User: The target is a Streptomyces hydantoinase B/oxoprolinase domain-containing protein: MRTPDRYRLTFTHEGSGIGATTDKVVVERTDTLGPGGNPVYCDPTGILRAEISPAGEVRMLASGGYQSPLPPSAEPLRQS

The starting nanobody, numbered sequentially like the target, is: EVQLVESGGGLVQPGGSLTLSCAASGFEVGSVIMAWYRQAPGKKRELVAGIAFRVPLKYADSVKGRFTISRDNAKNSVYLQMNSLRAEDTAVYYCAAVLDFEDTDRARLYWGQGTLVTVSS

This is the structural model for those sequences.
């Protein structure tokens, strides 16, 4: 299977008064590999950076302070 | 229609302060990545600061400790507080939003028209 060009990341947050909330962002593959040898994906600003394995496992990279007990889930998107 | 309108630019002396504002319409600022960029004459537009959902902020190394990005969801606005300004901060400052419209499933940057900040003694 080809490595996807894009993923939608879903972040689940606790602490809203109505239960868990989610935030979503589309990230695109860069030409860079992460420490684990998998491609790095970024949003257009570069603020959110993640290494994503072929199995869809996400490692957020240190890029400005996102901290979560669990990594986001990653949904591959169709090639455009 | 997506619109970003920056304001608050002007002439200021080194060491001074300015607050830039960005009023957004057509989307909610709290649901997307928002950023400030700047472009000095003869240089490429560069990221200055960004805020994402509930995620902590990111700053260019050259502005850390001097600039603060914030947002006010009730006013659908984003701000850049600029302190201890230096001549090298002179630039047109742009508000930007990362939006994913329609079925493209591709995030894109949307820009305001810019506001000029001049730091000169």
């Amino acid at each position: 299977m080809r490595t996807p060009d894009r993923y939608r990341l879903t972040f689940t947050h606790e602490g809203s008064g109505i239960g868990a909330t989610t935030d979503k962002v589309v990230v695109e593959r860069t030409d860079t590999l992460g420490p684990g040898g998998n491609p790095v994906y970024c949003d257009p600003t570069g603020i959110l950076r993640a290494e994503i394995s072929p199995a869809g496992e996400v490692r957020m990279l240190a890029s400005g302070g996102y901290q979560s007990p669990l990594p986001p889930s990653a949904e591959p998107l169709r090639q455009s | 229609e997506v619109q970003l309108v920056e304001s608050g630019g002007g002439l200021v002396q080194p060491g001074g302060s300015l607050t830039l504002s960005c009023a957004a319409s057509g989307f909610e600022v709290g649901s997307v990545i928002m950023a400030w960029y700047r472009q000095a004459p003869g240089k490429k537009r560069e990221l200055v600061a960004g805020i994402a959902f509930r995620v902590p902020l990111k700053y260019a190394d050259s502005v850390k400790g001097r600039f603060t990005i914030s947002r006010d969801n009730a006013k659908n606005s984003v701000y850049l507080q600029m302190n201890s300004l230096r001549a090298e901060d002179t630039a047109v400052y742009y508000c930007a939003a990362v939006l994913d419209f329609e079925d493209t499933d591709r995030a894109r940057l949307y820009w305001g028209q810019g506001t000029l900040v001049t730091v000169s003694s």

Reply: All structures and binding effects here are computed, and only experiments could confirm them.

User: Up, down or flat: how does p.Pro56Leu in the nanobody affect binding?

Reply: Up, by prediction, so this variant becomes the baseline. In CDR2, Pro56 rests against target Gly65, whereas leucine reaches target Leu48. The hydrophobic pairing may help, as may freeing the loop from proline's rigid ring.

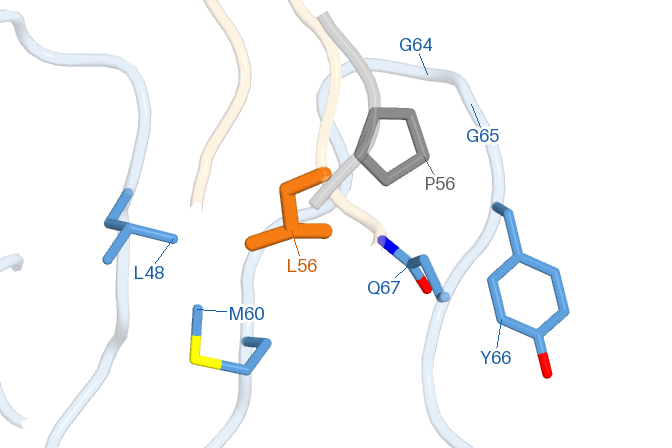
Substitution p.Pro56Leu, with the old side chain gray, the new one orange and target residues, including Leu48 and Gly65, blue. In every panel, a dashed line is a polar contact in that particular model; the description keeps to bonds found in a majority of the models.

User: What happens to binding with p.Val55Leu and p.Asp105Leu?

Reply: Predicted binding stays about level, and the baseline stands. CDR2 residue 55 moves from target Tyr66 to Phe11 and Ser68, while binder Leu56 loses target Leu48. In CDR3, Leu105 gives up the salt bridge to target Arg8 and the contact with Leu77, but keeps its backbone hydrogen bond to Arg6. Gains and losses may cancel.

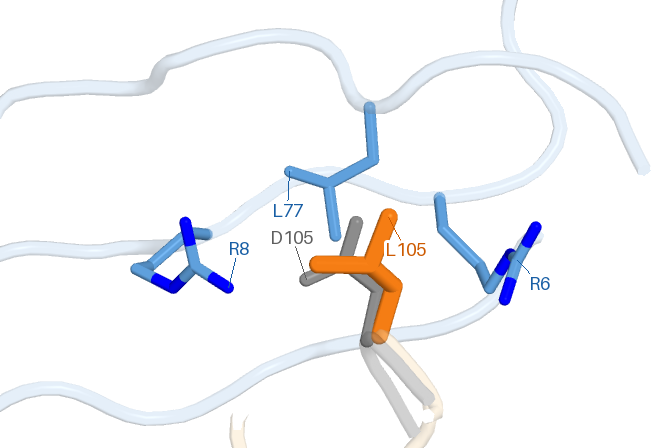
Substitution p.Asp105Leu beside target Arg6, Arg8 and Leu77.

User: p.Asp105Trp with p.Ala107Trp: good idea or bad idea for binding?

Reply: Bad idea; predicted binding drops sharply. Trp105 lies against target Arg6 and the tail from Arg78 to Ser80, without the former salt bridge or backbone hydrogen bond. Trp107 adds target Val27 and Glu28 to alanine's Val26 and Pro44, but binder Leu109 loses that proline. Two bulky rings may keep CDR3 from seating properly.

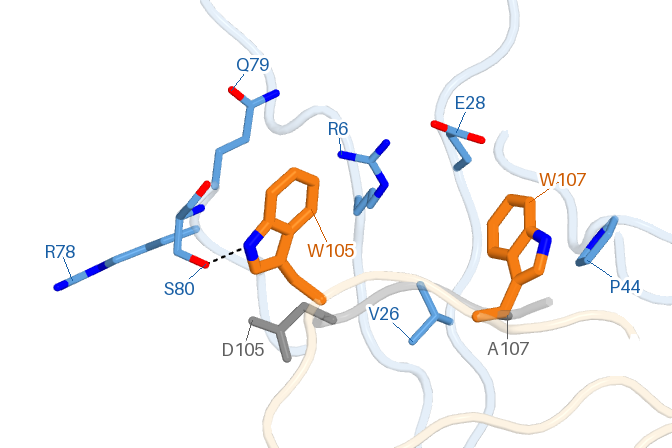
Substitutions p.Asp105Trp and p.Ala107Trp with target Arg6, Val26, Glu28, Pro44 and Arg78 to Ser80.

User: Is p.Ala35Leu with p.Leu109Phe deleterious, neutral or advantageous?

Reply: Strongly deleterious, by prediction. In the baseline, CDR1's Ala35 only grazes target Thr45, and CDR3's Leu109 sits against target Pro44. The variant cannot be placed reliably on the target, so crowding by the larger side chains is only a guess.

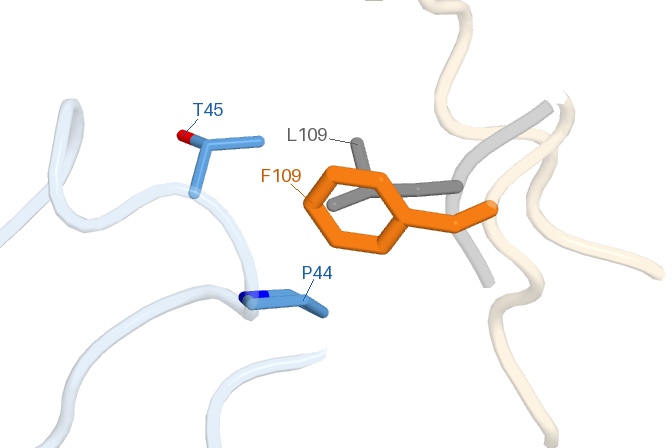
Substitution p.Leu109Phe with target Pro44 and Thr45.

User: Sort the combination of p.Phe53Met, p.Val55Leu, p.Lys58His and p.Asp105Glu: stronger binder, weaker binder or no change?

Reply: A stronger predicted binder, and all four substitutions join the baseline. Leu55 leaves target Tyr66 for hydrophobic Phe11 and Leu48, and forms a backbone-to-backbone hydrogen bond with Ser68. His58 stays on target Ile47 and hydrogen-bonds to the Ser63 backbone. Glu105 preserves aspartate's charge and contacts. Met53 keeps target Asp23 but sheds phenylalanine's contacts with Phe11, His13, Val25 and Leu48. CDR2 may fit better overall, though no single substitution can take the credit.

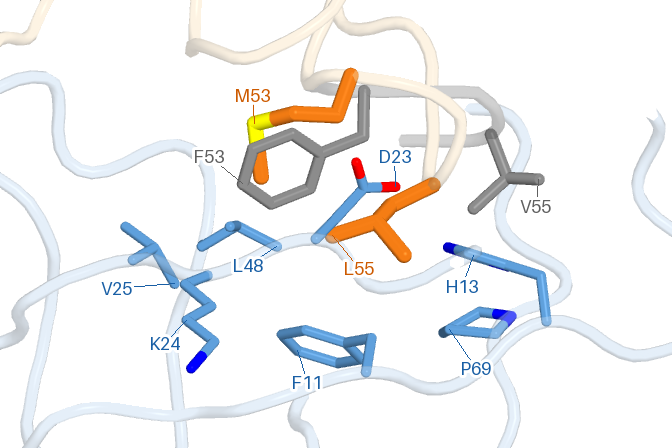
Substitutions p.Phe53Met and p.Val55Leu among target Phe11, His13, Asp23, Val25 and Leu48.

User: Up, down or flat for p.Met53Tyr, p.His58Ser, p.Arg106Asp and p.Ala107Phe?

Reply: Far down, in the prediction. Asp106 loses arginine's salt bridge to target Glu28, whose negative charge it now shares. Ser58 loses the hydrogen bond to target Ser63, and Phe107 trades target Pro44 for Val25. Tyr53 still meets target Asp23, but binder Ala52, Leu56 and Asp100 all lose packing. The charge reversal is one plausible cause among several.

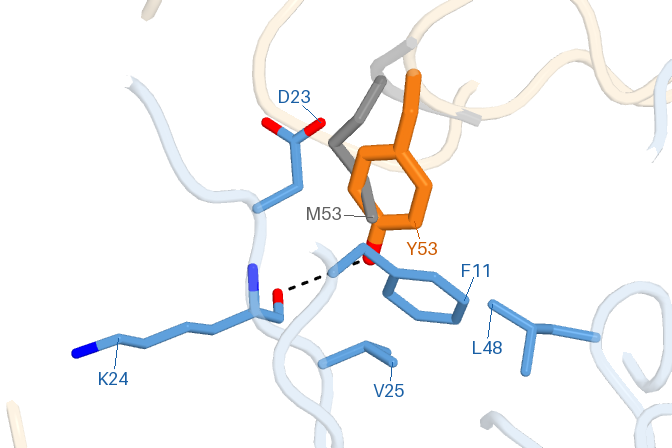
Substitution p.Met53Tyr near target Phe11, Asp23, Val25 and Leu48.

User: Suppose p.Leu56Gly and p.Leu109Val go in. What happens to binding?

Reply: It is expected to stay put, so the baseline is unchanged. Gly56 gives up target Ile47, Leu48 and Tyr66, while Val109 still covers Pro44. Binder Arg54 gains a hydrogen bond to the target Thr22 backbone; binder Thr104 and Glu105 lose their links to target Arg6 and Arg8, respectively. Leucine's packing at 56 looks dispensable, so its earlier benefit may owe something to removing proline.

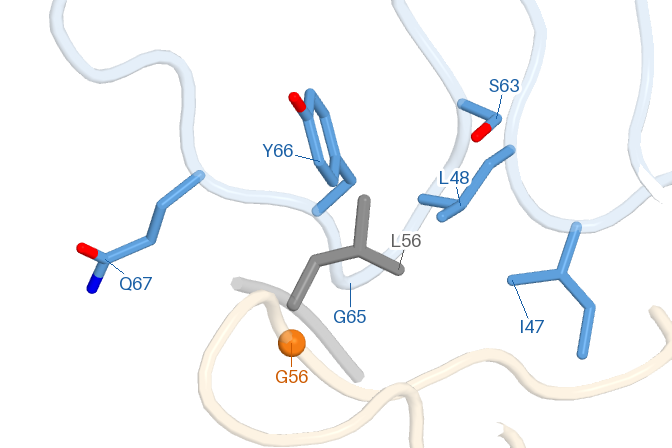
Substitution p.Leu56Gly beside target Ile47, Leu48 and Tyr66.

User: p.Tyr59Val with p.Arg108Tyr: good idea or bad?

Reply: Neither, really. Computed binding holds steady, and neither substitution is kept. Binder residue 59 makes no lasting target contact in either form, and residue 108 only brushes target Pro44. Both probably lie too far toward the margin to matter much.

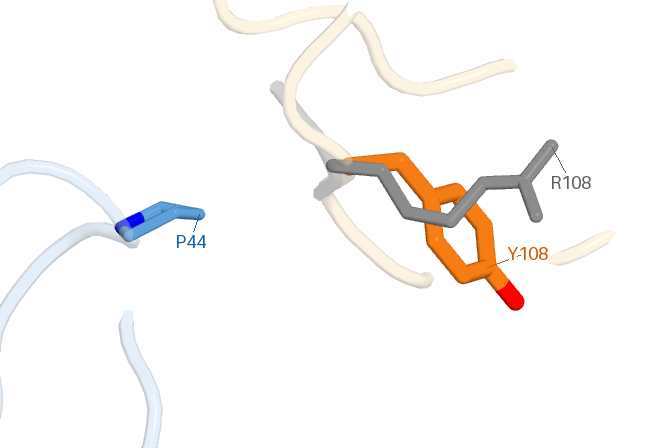
Substitution p.Arg108Tyr near target Pro44.

User: Is p.Met53Arg with p.Glu105Asp deleterious, neutral or advantageous?

Reply: Severely deleterious to predicted binding. Arg53 gains a salt bridge with target Asp23 and a hydrogen bond to His13, but binder Ala52 and Leu55 both lose target Leu48, and Leu55 also loses Phe11. Asp105 keeps glutamate's contacts, so suspicion falls on arginine, whose polar bonds may come at the cost of neighbouring hydrophobic packing.

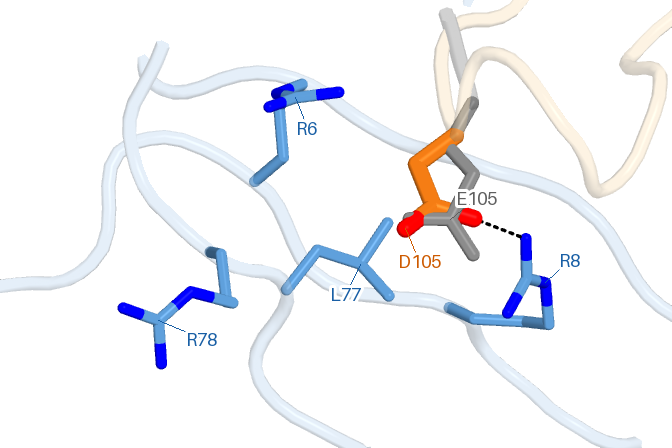
Substitution p.Glu105Asp with target Arg6, Arg8 and Leu77.

User: Which bin takes p.Arg54Leu, p.Leu55Met, p.Leu56Ile and p.Leu109Phe together: stronger, weaker or no change?

Reply: Much weaker, as modelled. Leu54 touches target Phe11, His13 and Ser68 but cannot replace arginine's salt bridge to Asp23. Met55 and Ile56 merely skim the target, where the leucines sit snugly around its Leu48. Phe109 adds target Thr45, yet other CDR3 residues lose contacts with target Arg6, Arg8 and Val26. Both loops appear to loosen.

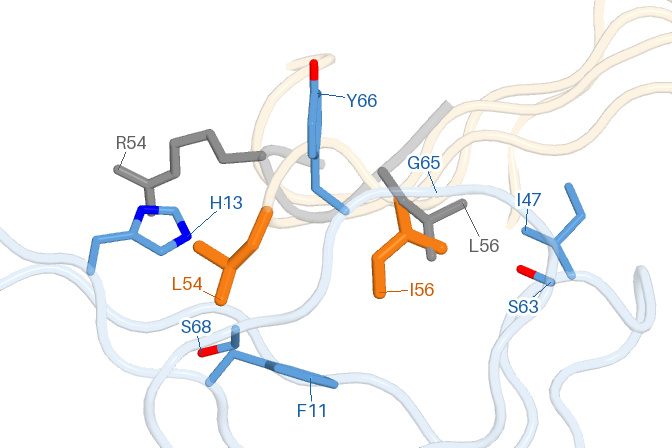
Substitutions p.Leu56Ile and p.Arg54Leu with target Phe11, His13, Ile47, Tyr66 and Ser68.

User: Up, down or flat for p.Gly50Ser, p.Ala52Leu, p.His58Ile and p.Tyr59His?

Reply: Predicted binding goes steeply down. Although larger than alanine, Leu52 hardly reaches target Leu48, and Ile58 loses target Ile47 and the bond to Ser63. His59 picks up target Ile47, which residue 50 still only grazes, but binder Leu55 and Leu56 lose target Leu48 and Ile47, respectively. Added bulk may shift CDR2 off this hydrophobic patch.

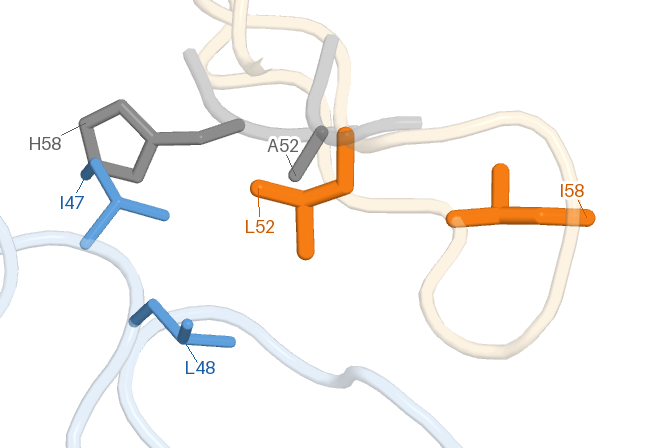
Substitutions p.His58Ile and p.Ala52Leu near target Ile47 and Leu48, with the old binder laid onto the new pose.

User: What happens on introducing p.Gly30Ile, p.Leu56Gly, p.His58Lys and p.Glu105Leu?

Reply: Modelled binding stays roughly the same, and the baseline stands. CDR1 residue 30 barely reaches target Asp23 either way. Gly56 loses its packing, Lys58 keeps target Ile47 without the Ser63 bond, and Leu105 retains only the backbone bond to target Arg6. Binder Arg54 gains packing against target Asp23. Once more, the salt bridge from position 105 seems optional.

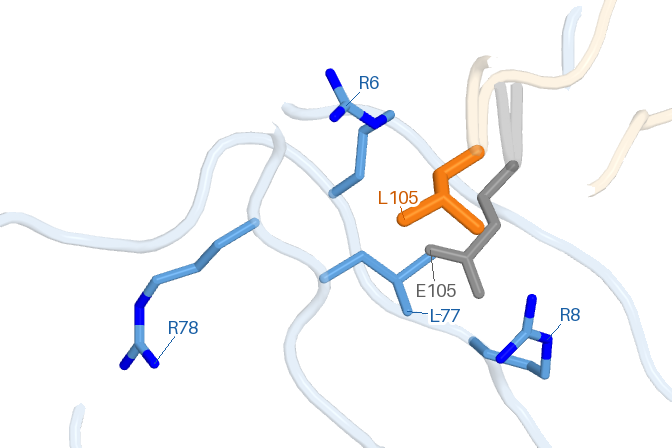
Substitution p.Glu105Leu beside target Arg6, Arg8 and Leu77.

User: p.Ile33Gly, p.Leu56Asp, p.Leu57Trp and p.Ala107Ile: good idea or bad?

Reply: Bad idea; expected binding falls a long way, and no dependable arrangement of the complex emerges. Glycine removes the CDR1 side chain that meets target Asp43 and Leu48, and Asp56 puts a charge where leucine meets target Ile47, Leu48 and Tyr66. Peripheral residue 57 and closely packed residue 107 also grow. Any of these could contribute.

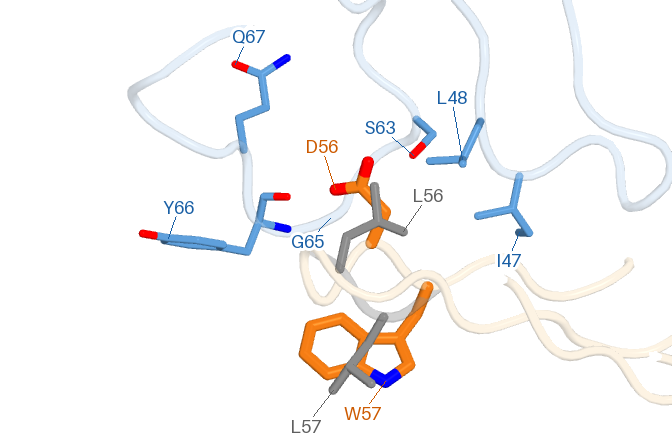
Substitutions p.Leu56Asp and p.Leu57Trp with target Ile47, Leu48, Gly65 and Tyr66.

User: Is p.Gly30Ile with p.Leu57His deleterious, neutral or advantageous?

Reply: Advantageous, by prediction, and both enter the baseline. Ile30, like glycine, only brushes target Asp23, while His57 loses leucine's faint contact with target Gly64 to Tyr66. Binder Arg54 gains packing against target Asp23, and binder Leu56 loses target Ile47. The substituted residues' own contacts do not explain the gain, which may be indirect.

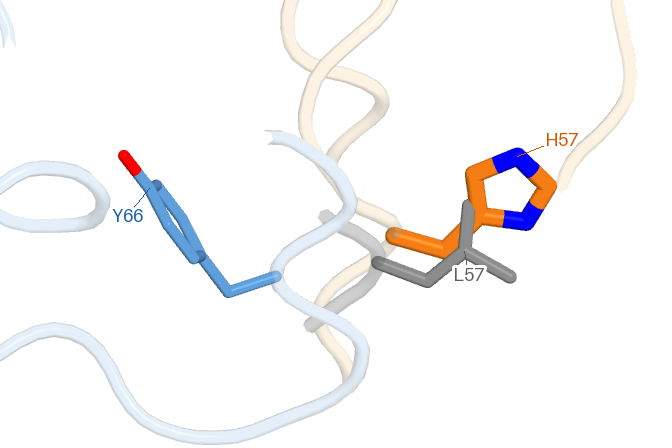
Substitution p.Leu57His near target Tyr66.

User: Sort p.Gly50Ser, p.Arg54Ala, p.Glu105Met and p.Arg108Thr together: stronger, weaker or no change?

Reply: A far weaker predicted binder. Ala54 abandons target His13, Thr21 and Asp23, salt bridge included. Met105 loses target Arg8, and Thr108 makes no lasting contact. Ser50 now presses on target Ile47, while the binder's framework Leu47 leaves it. Since an uncharged residue at 105 is tolerated in other variants, losing Arg54 or repacking around Ser50 seems the likelier cause.

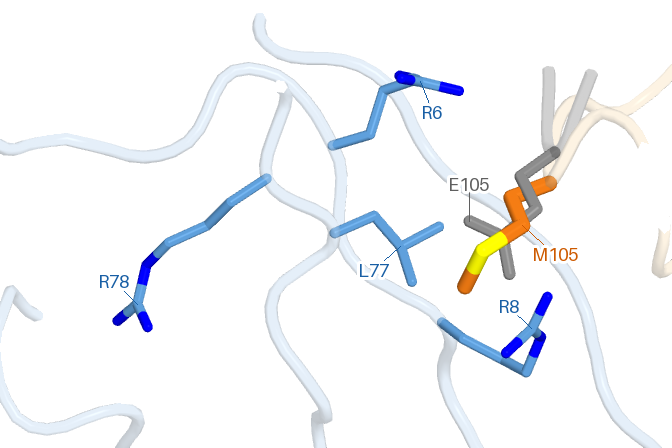
Substitution p.Glu105Met with target Arg6, Arg8 and Leu77.

User: Up, down or flat for p.Leu109Tyr?

Reply: Down, as computed. Tyrosine keeps target Pro44, hydrogen-bonds to its backbone and reaches Thr45, and binder Asp100 gains a bond to the target Val26 backbone. However, binder Ile33, Thr104 and Glu105 lose their links to target Leu48, Arg6 and Arg8, respectively. The ring may win local contacts by disturbing the wider fit.

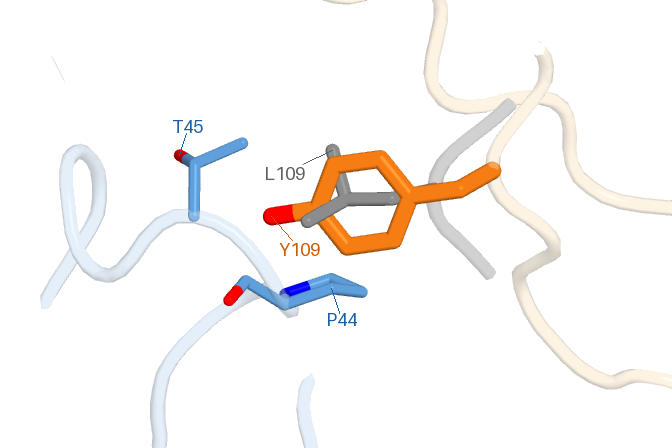
Substitution p.Leu109Tyr beside target Pro44 and Thr45.

User: What happens to binding with p.Met53Tyr, p.Val98Met, p.Glu105Trp and p.Arg106His?

Reply: Predicted binding decreases greatly, leaving no trustworthy bound structure to inspect. The substitutions enlarge the side chains facing target Asp23 and Pro44, and remove charged partners of target Arg8 and Glu28. Crowding and lost charge pairing are both plausible, but cannot be separated.

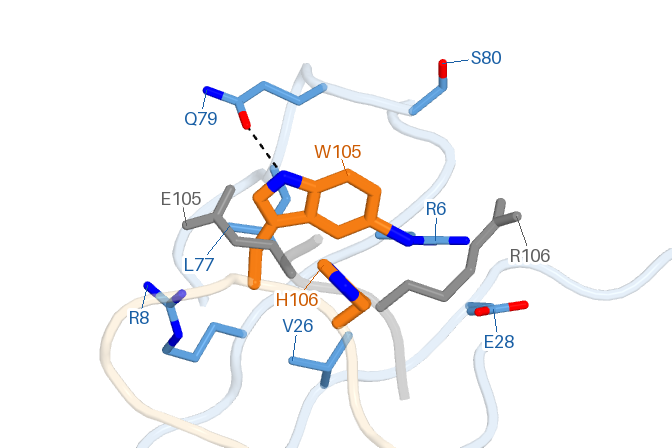
Substitutions p.Glu105Trp and p.Arg106His with target Arg6, Arg8, Glu28 and Leu77.

User: Which design comes out best overall?

Reply: The one carrying p.Gly30Ile, p.Phe53Met, p.Val55Leu, p.Pro56Leu, p.Leu57His, p.Lys58His and p.Asp105Glu. It is predicted to bind far better than the start, with a confidently modelled interface.

Its sequence is: EVQLVESGGGLVQPGGSLTLSCAASGFEVISVIMAWYRQAPGKKRELVAGIAMRLLHHYADSVKGRFTISRDNAKNSVYLQMNSLRAEDTAVYYCAAVLDFEDTERARLYWGQGTLVTVSS

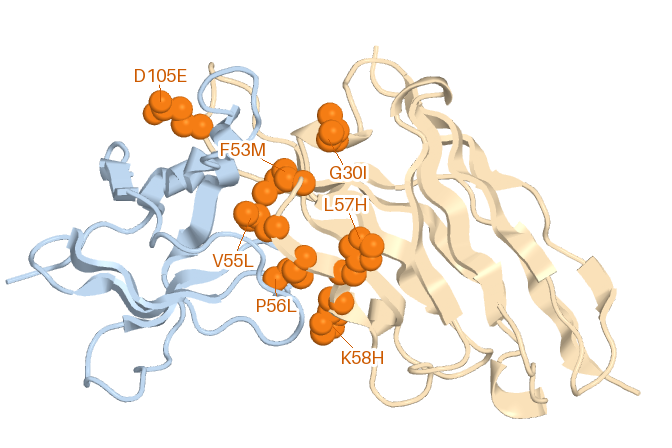
The final complex, with the target pale blue, the binder pale orange and side chains that differ from the start as orange spheres.

User: What does this target want from a binder?

Reply: The predictions favor moderately sized hydrophobic side chains around target Leu48, supplied by binder Ile33, Ala52, Leu55 and Leu56, with Leu55 also reaching target Phe11. Position 56 prefers leucine to proline, though glycine is tolerated in combinations. Binder Leu47 and His58 cover target Ile47. At target Asp23, the favored pairing is a neutral Met53 beside a positive Arg54.

In CDR3, they favor compact nonpolar Val98, Ala107 and Leu109 around target Pro44, and Arg106 opposite target Glu28. Binder Asp100 and Glu105 pair with target Arg8, although the charge at 105 appears negotiable, and the backbone at 104 and 105 bonds to target Arg6.

They disfavor aromatic rings at binder position 109, bulk at 107, tryptophan at 105, tyrosine or arginine at 53, enlarging 50 or 52, and replacing Arg54 or Arg106. Only tyrosine at 109 is tested alone, so the other warnings are inferred from combinations. Extra contacts at one position often fail to improve predicted binding when packing elsewhere is lost.